Side-chain requirements of a minibinder for the RWD domain of RNF14

The target was the RWD domain of the mouse E3 ubiquitin-protein ligase RNF14. Its binding site was a largely helical surface formed by segments near the two ends of the domain, and the binder was a helical miniprotein of 64 residues.

Target sequence: DELLALASIYDADEFRKAESVQGGETRIYLDLPQNFKIFVSGNSNESLQNSGFEYTICFLPPLVLNFELPPDYPSSSPPSFTLSGKWLSPTQLSALCKHLDNLWEEHRGRVVLFAWMQFLKEETLTY

Starting binder sequence: SRRMRLRALKREMREVLKAVLNGAPVPASMYDYLREQLKNFMSPDKAREVAQVVIRYARAIAGN

Here is the predicted structure of the unmutated complex.
């Protein structure tokens, strides 16, 4: 149902349903604004003003959300999950995870994975 | 290409689900439209199955 629907509306490189458990992995590729820029600092902290280089990039490595649906999801329990992202700090990841928990509370009793995927895709860069 | 058209259909469905997530009603013609579009990419039986699953999910997101 939910997993089958999500597998049908996302490409295989974005969503993979697990074979033997109610769970899966989603890879969330962010939509970058044009001329998205990152600052790469060197290993030197000699100046507080821009000690690295500014780069314009067209994509970031995807966020990876691994999840399992407990037997009482969505009626009583949220999905269990881990969220990882190579370019995010632990503090940023924690803030994103907290928001996923808040979304579950807003949707209590209803399916939430699509909302989680849409939030991660659209709002991650604001964190 | 055929692969690009399928991706465009999938993107279209995600935009509909996003609207539903934000409070829009599930479109009345969504099932029929999706089933007919999917026939371009799969058997009629599979297209019906997928369209049914997607519409049920859209309704679950909406809370009906």
């Amino acid at each position: 149902d939910e997993l089958l629907a999500l597998a049908s509306i996302y490409d295989a490189d974005e969503f993979r349903k697990a074979e033997s458990v109610q769970g899966g992995e989603t890879r969330i590729y962010l939509d970058l604004p044009q001329n998205f820029k990152i600052f790469v600092s060197g290993n030197s902290n000699e100046s507080l003003q821009n000690s690295g280089f500014e780069y314009t990039i067209c994509f970031l490595p995807p966020l990876v959300l691994n999840f399992e649906l407990p037997p009482d999801y969505p009626s009583s329990s949220p999905p269990s999950f881990t969220l990882s992202g190579k370019w995010l700090s632990p503090t940023q990841l924690s803030a994103l995870c907290k928001h996923l928990d808040n979304l579950w509370e807003e949707h209590r009793g209803r399916v939430v994975l699509f909302a989680w995927m849409q939030f991660l895709k659209e709002e991650t860069l604001t964190y | 290409s055929r692969r690009m058209r399928l991706r465009a259909l999938k993107r279209e469905m995600r935009e509909v689900l996003k609207a539903v997530l934000n409070g829009a009603p599930v479109p009345a013609s969504m099932y029929d439209y999706l089933r007919e579009q999917l026939k371009n990419f799969m058997s009629p039986d599979k297209a019906r199955e997928v369209a049914q699953v997607v519409i049920r999910y859209a309704r679950a997101i909406a809370g009906n």

The site combined nonpolar residues, including A5, L6, I9, V111 and F114, with the acidic E2, D11 and E122. The starting binder faced it with helix 1 (R7, K10, R14, L17, K18 and L21) and helix 3 (V53, V54, Y57, I61 and A62). All structures and effects on binding described here were computed, not measured. Each step was made on the best design so far, termed the baseline, and compared with it.

1. The first step combined V53->N and I61->L in helix 3, and its predicted effect was positive. Binder V53 had rested against target L4 and A5, which the asparagine only grazed. At position 61, leucine kept the contact with target F114 and also reached V111. Better coverage of this nonpolar patch may have outweighed the loss at position 53, but neither change was tested alone. Both entered the baseline.

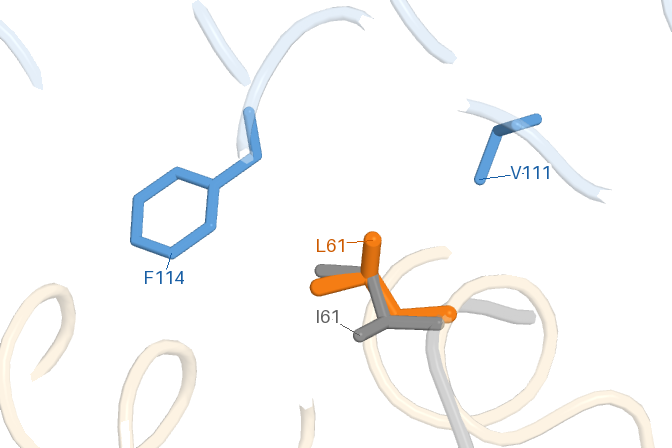
The I61->L change beside target V111 and F114, with the old side chain in gray, the new one in orange and target residues in blue. These views use one predicted model apiece and draw its polar contacts as dashes; the text counts only contacts that most of the models share.

2. Y57->W, in helix 3, was strongly disfavored by the calculation. The tyrosine had lain among target E2, A5, L6, V111 and F114, forming hydrogen bonds to E2 and the F114 backbone. Tryptophan reached I9 but lost those bonds and the V111 contact. Although new contacts appeared elsewhere, binder R14 and K18 also came away from F114, and K10 lost its salt bridge to target D11. The pocket probably suited the size and hydroxyl group of tyrosine, which was retained.

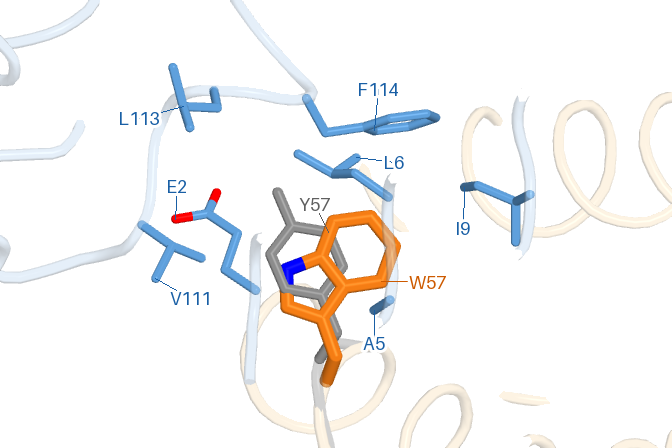
Y57->W among target E2, A5, L6, I9, V111, L113 and F114.

3. With R56->S in helix 3, predicted affinity was slightly higher. The arginine had only brushed target D1, and serine made no lasting contact, so the contacts offered no clear explanation. S56 was carried forward.

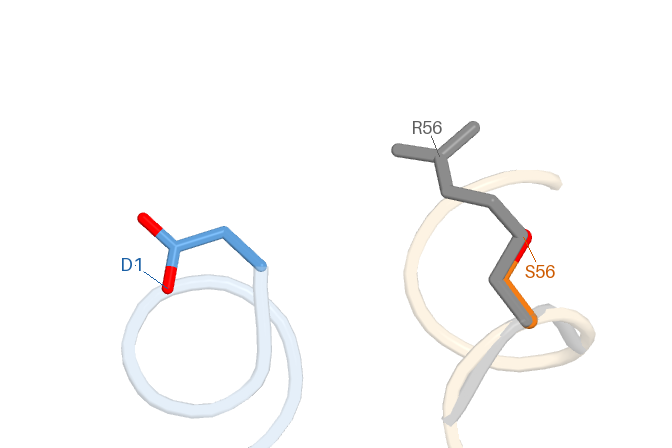
R56->S near target D1.

4. A19->E in helix 1 and Q52->K in helix 3 together left the prediction essentially unchanged. Neither position engaged the target before or after. Elsewhere, binder K10 gained a hydrogen bond to the backbone of target Y10, while binder M13 and K18 met target I9 and Q118, respectively. These additions brought no evident benefit, and the baseline was kept.

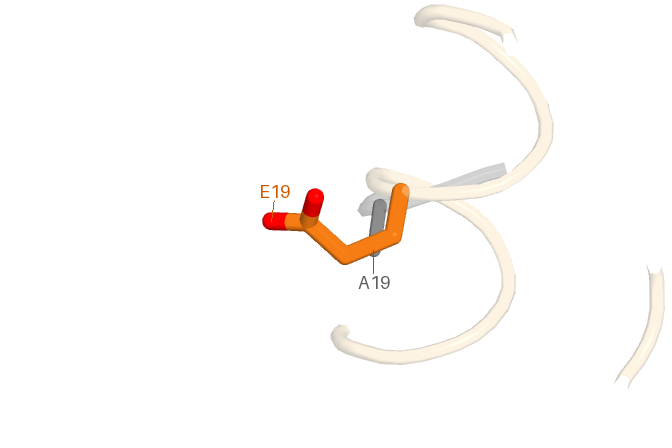
A19->E, with no target residue near enough to be drawn.

5. The predicted effect of V20->I, in helix 1, was neutral. Neither side chain held a contact with the target, so the added methylene presumably had no target surface to cover. Binder R7 and R14 gained salt bridges to target D13 and E14, respectively, while L61 lost touch with target V111. The change was not adopted.

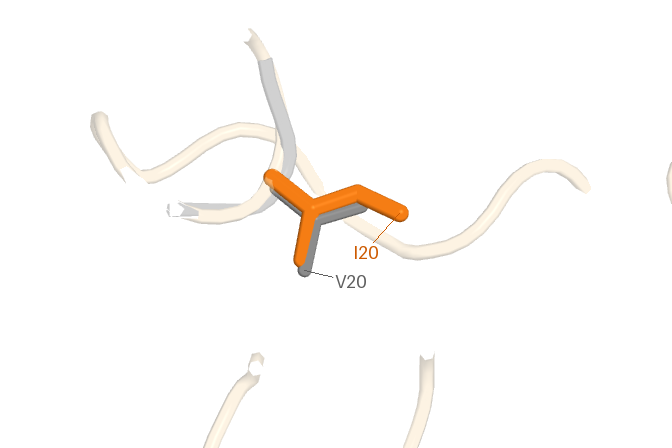
V20->I, with no target residue in close range.

6. A28->S in helix 2, combined with the reversions N53->V and L61->I, came out level in the prediction. Position 28 lay off the interface. Valine restored the packing against target L4 and A5, whereas isoleucine gave up V111 and a backbone hydrogen bond to R110. These effects may have cancelled, although the result also suggested that the advantage seen in step 1 depended on the surrounding sequence. The baseline kept A28, N53 and L61.

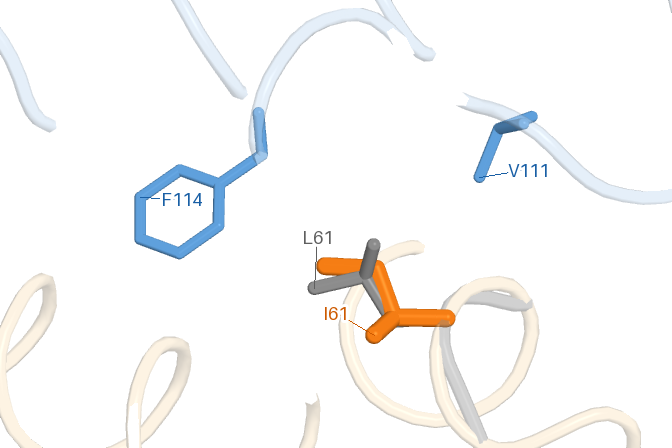
L61->I beside target V111 and F114.

7. P27->E in a loop, with V54->F and S56->R in helix 3, made no appreciable difference to predicted affinity. Binder position 27 remained out of contact, phenylalanine lay against target I9 as valine had, and the restored arginine again only skimmed target D1. The larger side chains thus found no substantial new partner, and none of the changes was kept.

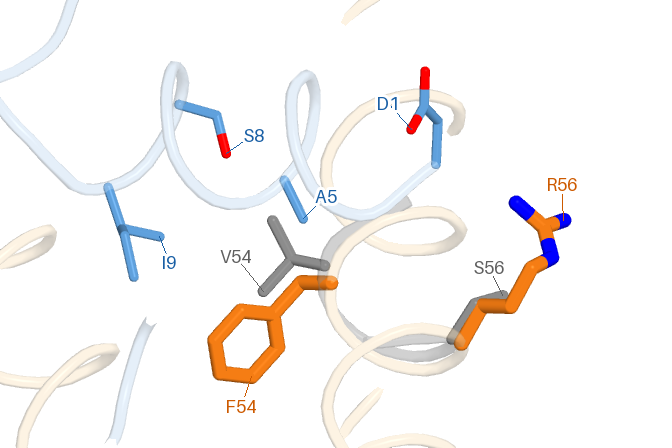
V54->F and S56->R with target D1, A5, S8 and I9.

8. Made alone, V54->F was neither favored nor disfavored by the calculation. The ring preserved the contact with target I9. Binder M13 and K18 gained contacts with target I9 and Q118, while L61 lost its contact with target F114. Position 54 appeared to tolerate a larger nonpolar residue without profiting from it, and valine stayed.

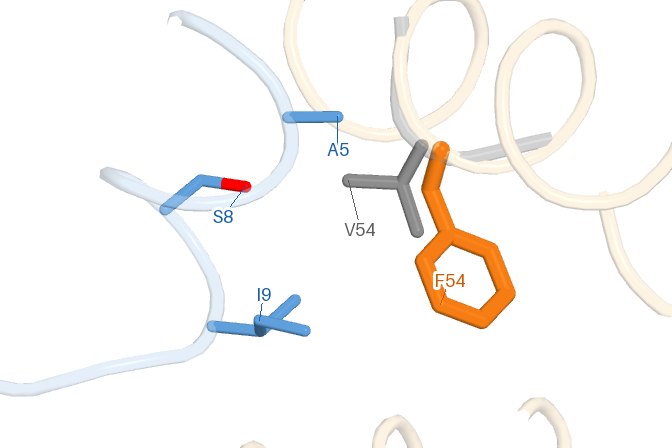
V54->F beside target A5, S8 and I9.

9. A19->E, R35->E and A51->M, in helices 1, 2 and 3 respectively, came out slightly ahead in the prediction. None of these positions made a persistent target contact in either form. Binder K10, M13 and K18 gained the same contacts as in the neutral step 4, while L21 drew away from target H107 and V54 from target I9. The contacts therefore did not explain the gain. An indirect effect on the binder's fold or charge was possible, but could not be assigned to any one change. All three joined the baseline.

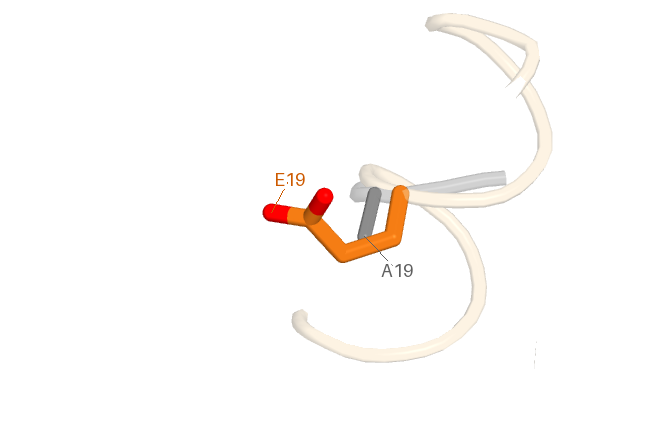
A19->E, with no target residue close enough to appear.

10. Predicted affinity was much lower after R14->Y in helix 1. The arginine had hydrogen-bonded to the backbone of target I9 while lying against I9, Y10 and F114. Tyrosine kept Y10 and F114, touched K121 and bonded to E122, but let go of I9. Binder M13 also lost I9, and K10 lost its bond to the target Y10 backbone. A flexible side chain ending in hydrogen-bond donors seemed to suit this stretch of backbone better than a rigid ring, and R14 remained.

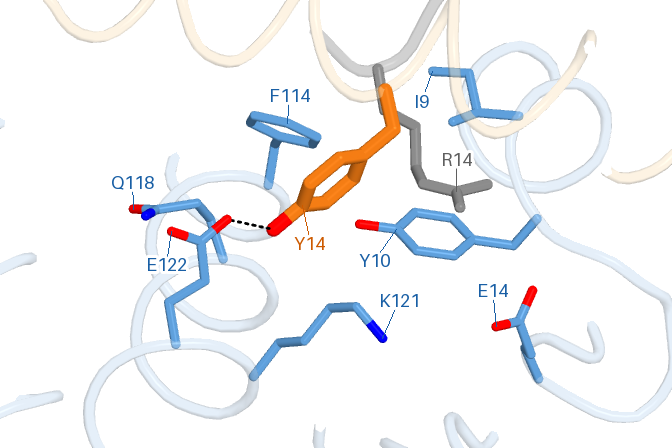
R14->Y among target I9, Y10, E14, F114, Q118, K121 and E122.

11. A62->S, near the end of helix 3, left predicted affinity about where it was. Both small residues made only glancing contact with target R110, so the added hydroxyl apparently had little to offer. A new hydrogen bond between binder S56 and target D1 brought no net gain, and alanine was kept.

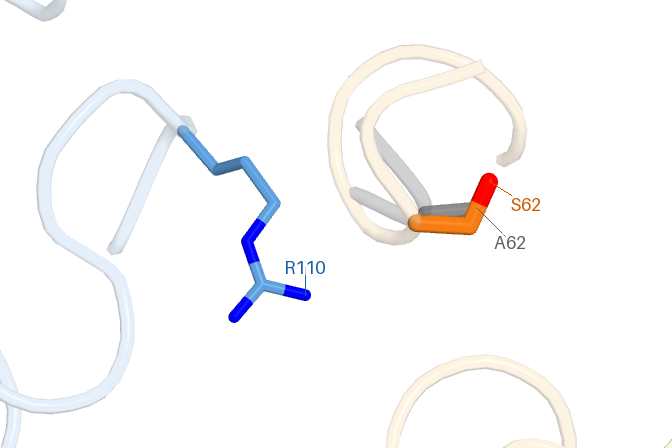
A62->S beside target R110.

12. Pairing L17->Q in helix 1 with N53->W in helix 3 had a strongly negative predicted effect. Glutamine still met target F114, but placed a polar amide where leucine had offered hydrocarbon. Tryptophan covered target L4 as well as A5, and binder K10 lost its salt bridge to target D11. The cost of burying an amide against F114 was a plausible cause, as was excess bulk at position 53, and the step did not separate them. Both changes were discarded.

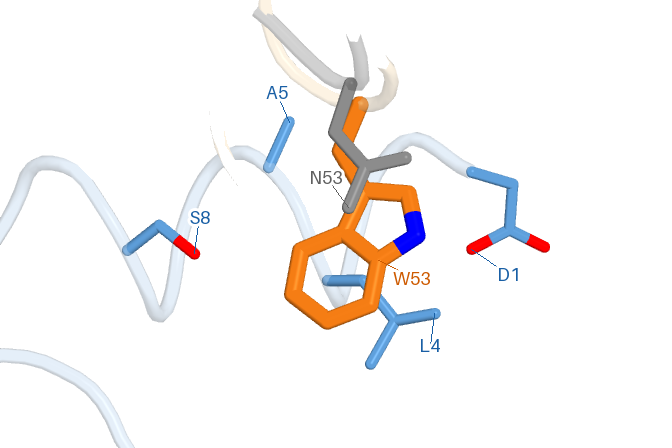
N53->W with target D1, L4, A5 and S8.

13. R2->M and R7->K in helix 1, together with Y57->R, came out far behind in the prediction. The binder could no longer be placed reliably on the target, so its new contacts could not be interpreted. Previously, R2 had been free of the target, R7 had paired with target D11, and Y57 had filled the pocket between target E2 and F114. Putting a charge in that largely nonpolar pocket was the likeliest cause, though it was not isolated. The baseline stood.

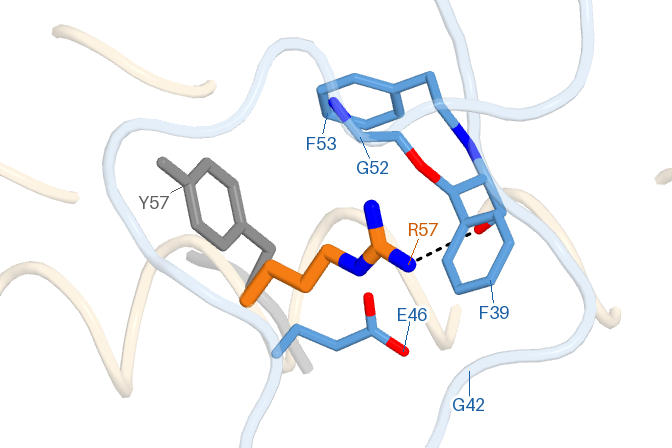
Y57->R, with the old binder superimposed on the new pose and target F39, G42, E46, G52 and F53 drawn.

14. The calculation strongly disfavored R14->L combined with L21->F, both in helix 1. Leucine at position 14 still touched target I9 and Y10, but lost F114 and the hydrogen bond to the I9 backbone. Phenylalanine at position 21 kept target A115 and exchanged F114 for H107. Binder R7 and K10 also lost polar links to target D11 and Y10, respectively. The result agreed with step 10 in suggesting a need for arginine at position 14, although L21->F may have contributed. Neither change was retained.

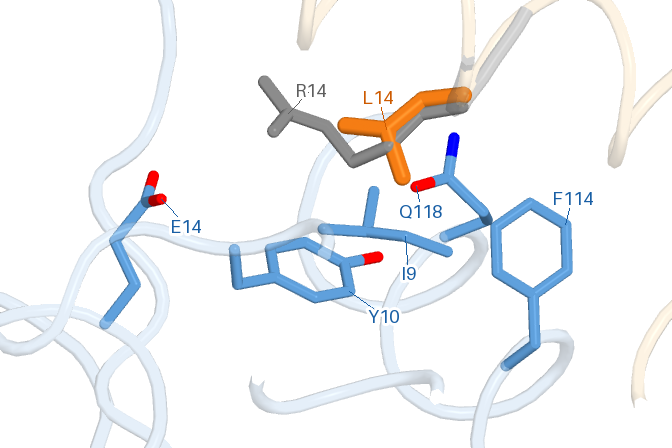
R14->L among target I9, Y10, E14, F114 and Q118.

15. On its own, R7->K was neutral in the prediction. Lysine scarcely reached target D11, with which arginine had formed a salt bridge, and binder K18 lost contact with target F114 and Q118. A new salt bridge from binder R3 to target D13 may have compensated. This tolerance made R7->K an unlikely sole cause of the loss in step 13. Arginine stayed in the baseline.

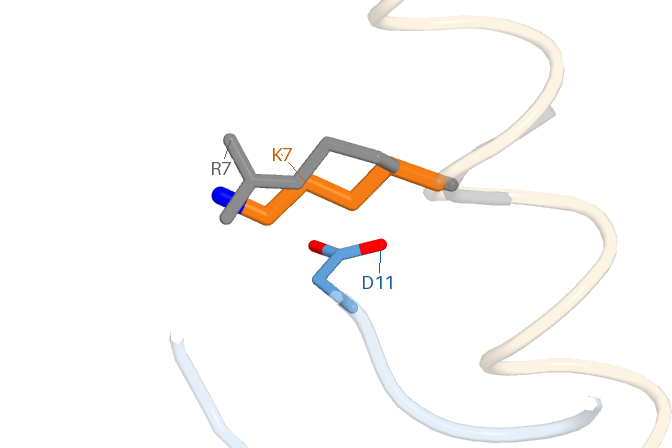
R7->K beside target D11.

16. P27->E, V54->F and S56->R, now applied to the baseline from step 9, again left predicted affinity essentially unchanged. Phenylalanine firmed up a contact with target I9 that had become marginal for valine, and binder L21 regained target H107. E27 stayed clear of the target, and R56 only brushed target D1. As in steps 7 and 8, extra bulk at position 54 seemed to add little, and the changes were dropped.

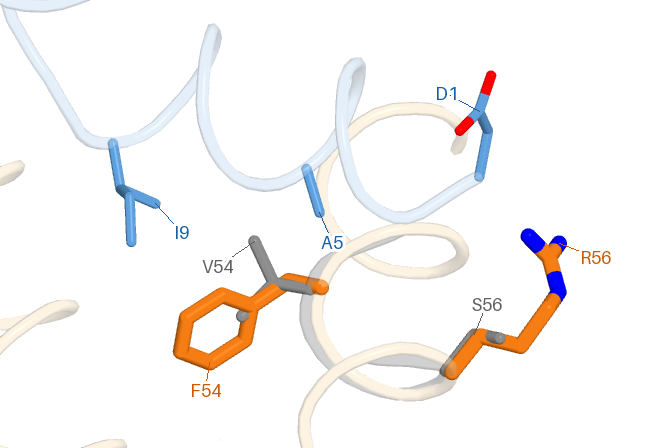
V54->F and S56->R with target D1, A5 and I9.

The best design overall was the one produced in step 9, carrying A19->E, R35->E, A51->M, V53->N, R56->S and I61->L. Its predicted affinity was much higher than that of the starting binder, although its interface was modelled with only moderate confidence.

Final binder sequence: SRRMRLRALKREMREVLKEVLNGAPVPASMYDYLEEQLKNFMSPDKAREVMQNVISYARALAGN

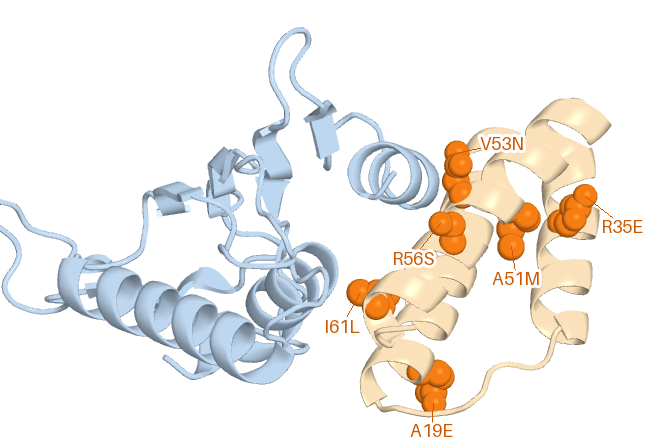
The final complex, with the target in pale blue, the binder in pale orange and side chains that differ from the start as orange spheres.

Taken together, the predictions favored a binder anchored by Y57 and R14, each of which combined packing against target F114 with hydrogen bonding. Tyrosine at position 57 reached target E2 and the F114 backbone, and arginine at position 14 bonded to the backbone of target I9. Every design that replaced either fell far behind, including the single changes to tryptophan at 57 and tyrosine at 14.

Around these anchors, the favored design covered target F114 and its nonpolar neighbors with leucines at binder positions 17, 21 and 61, although these positions were varied only alongside other changes. Basic residues met the acidic rim, R7 and K10 pairing with target D11 and K18 with target E122, and position 7 also accepted lysine. Serine was slightly preferred to arginine at position 56, while the larger residues tried at 20, 54 and 62 offered no advantage. The predictions argued chiefly against disturbing Y57 or R14 and, less certainly, against a polar residue at position 17 or bulky aromatic residues at positions 21 and 53.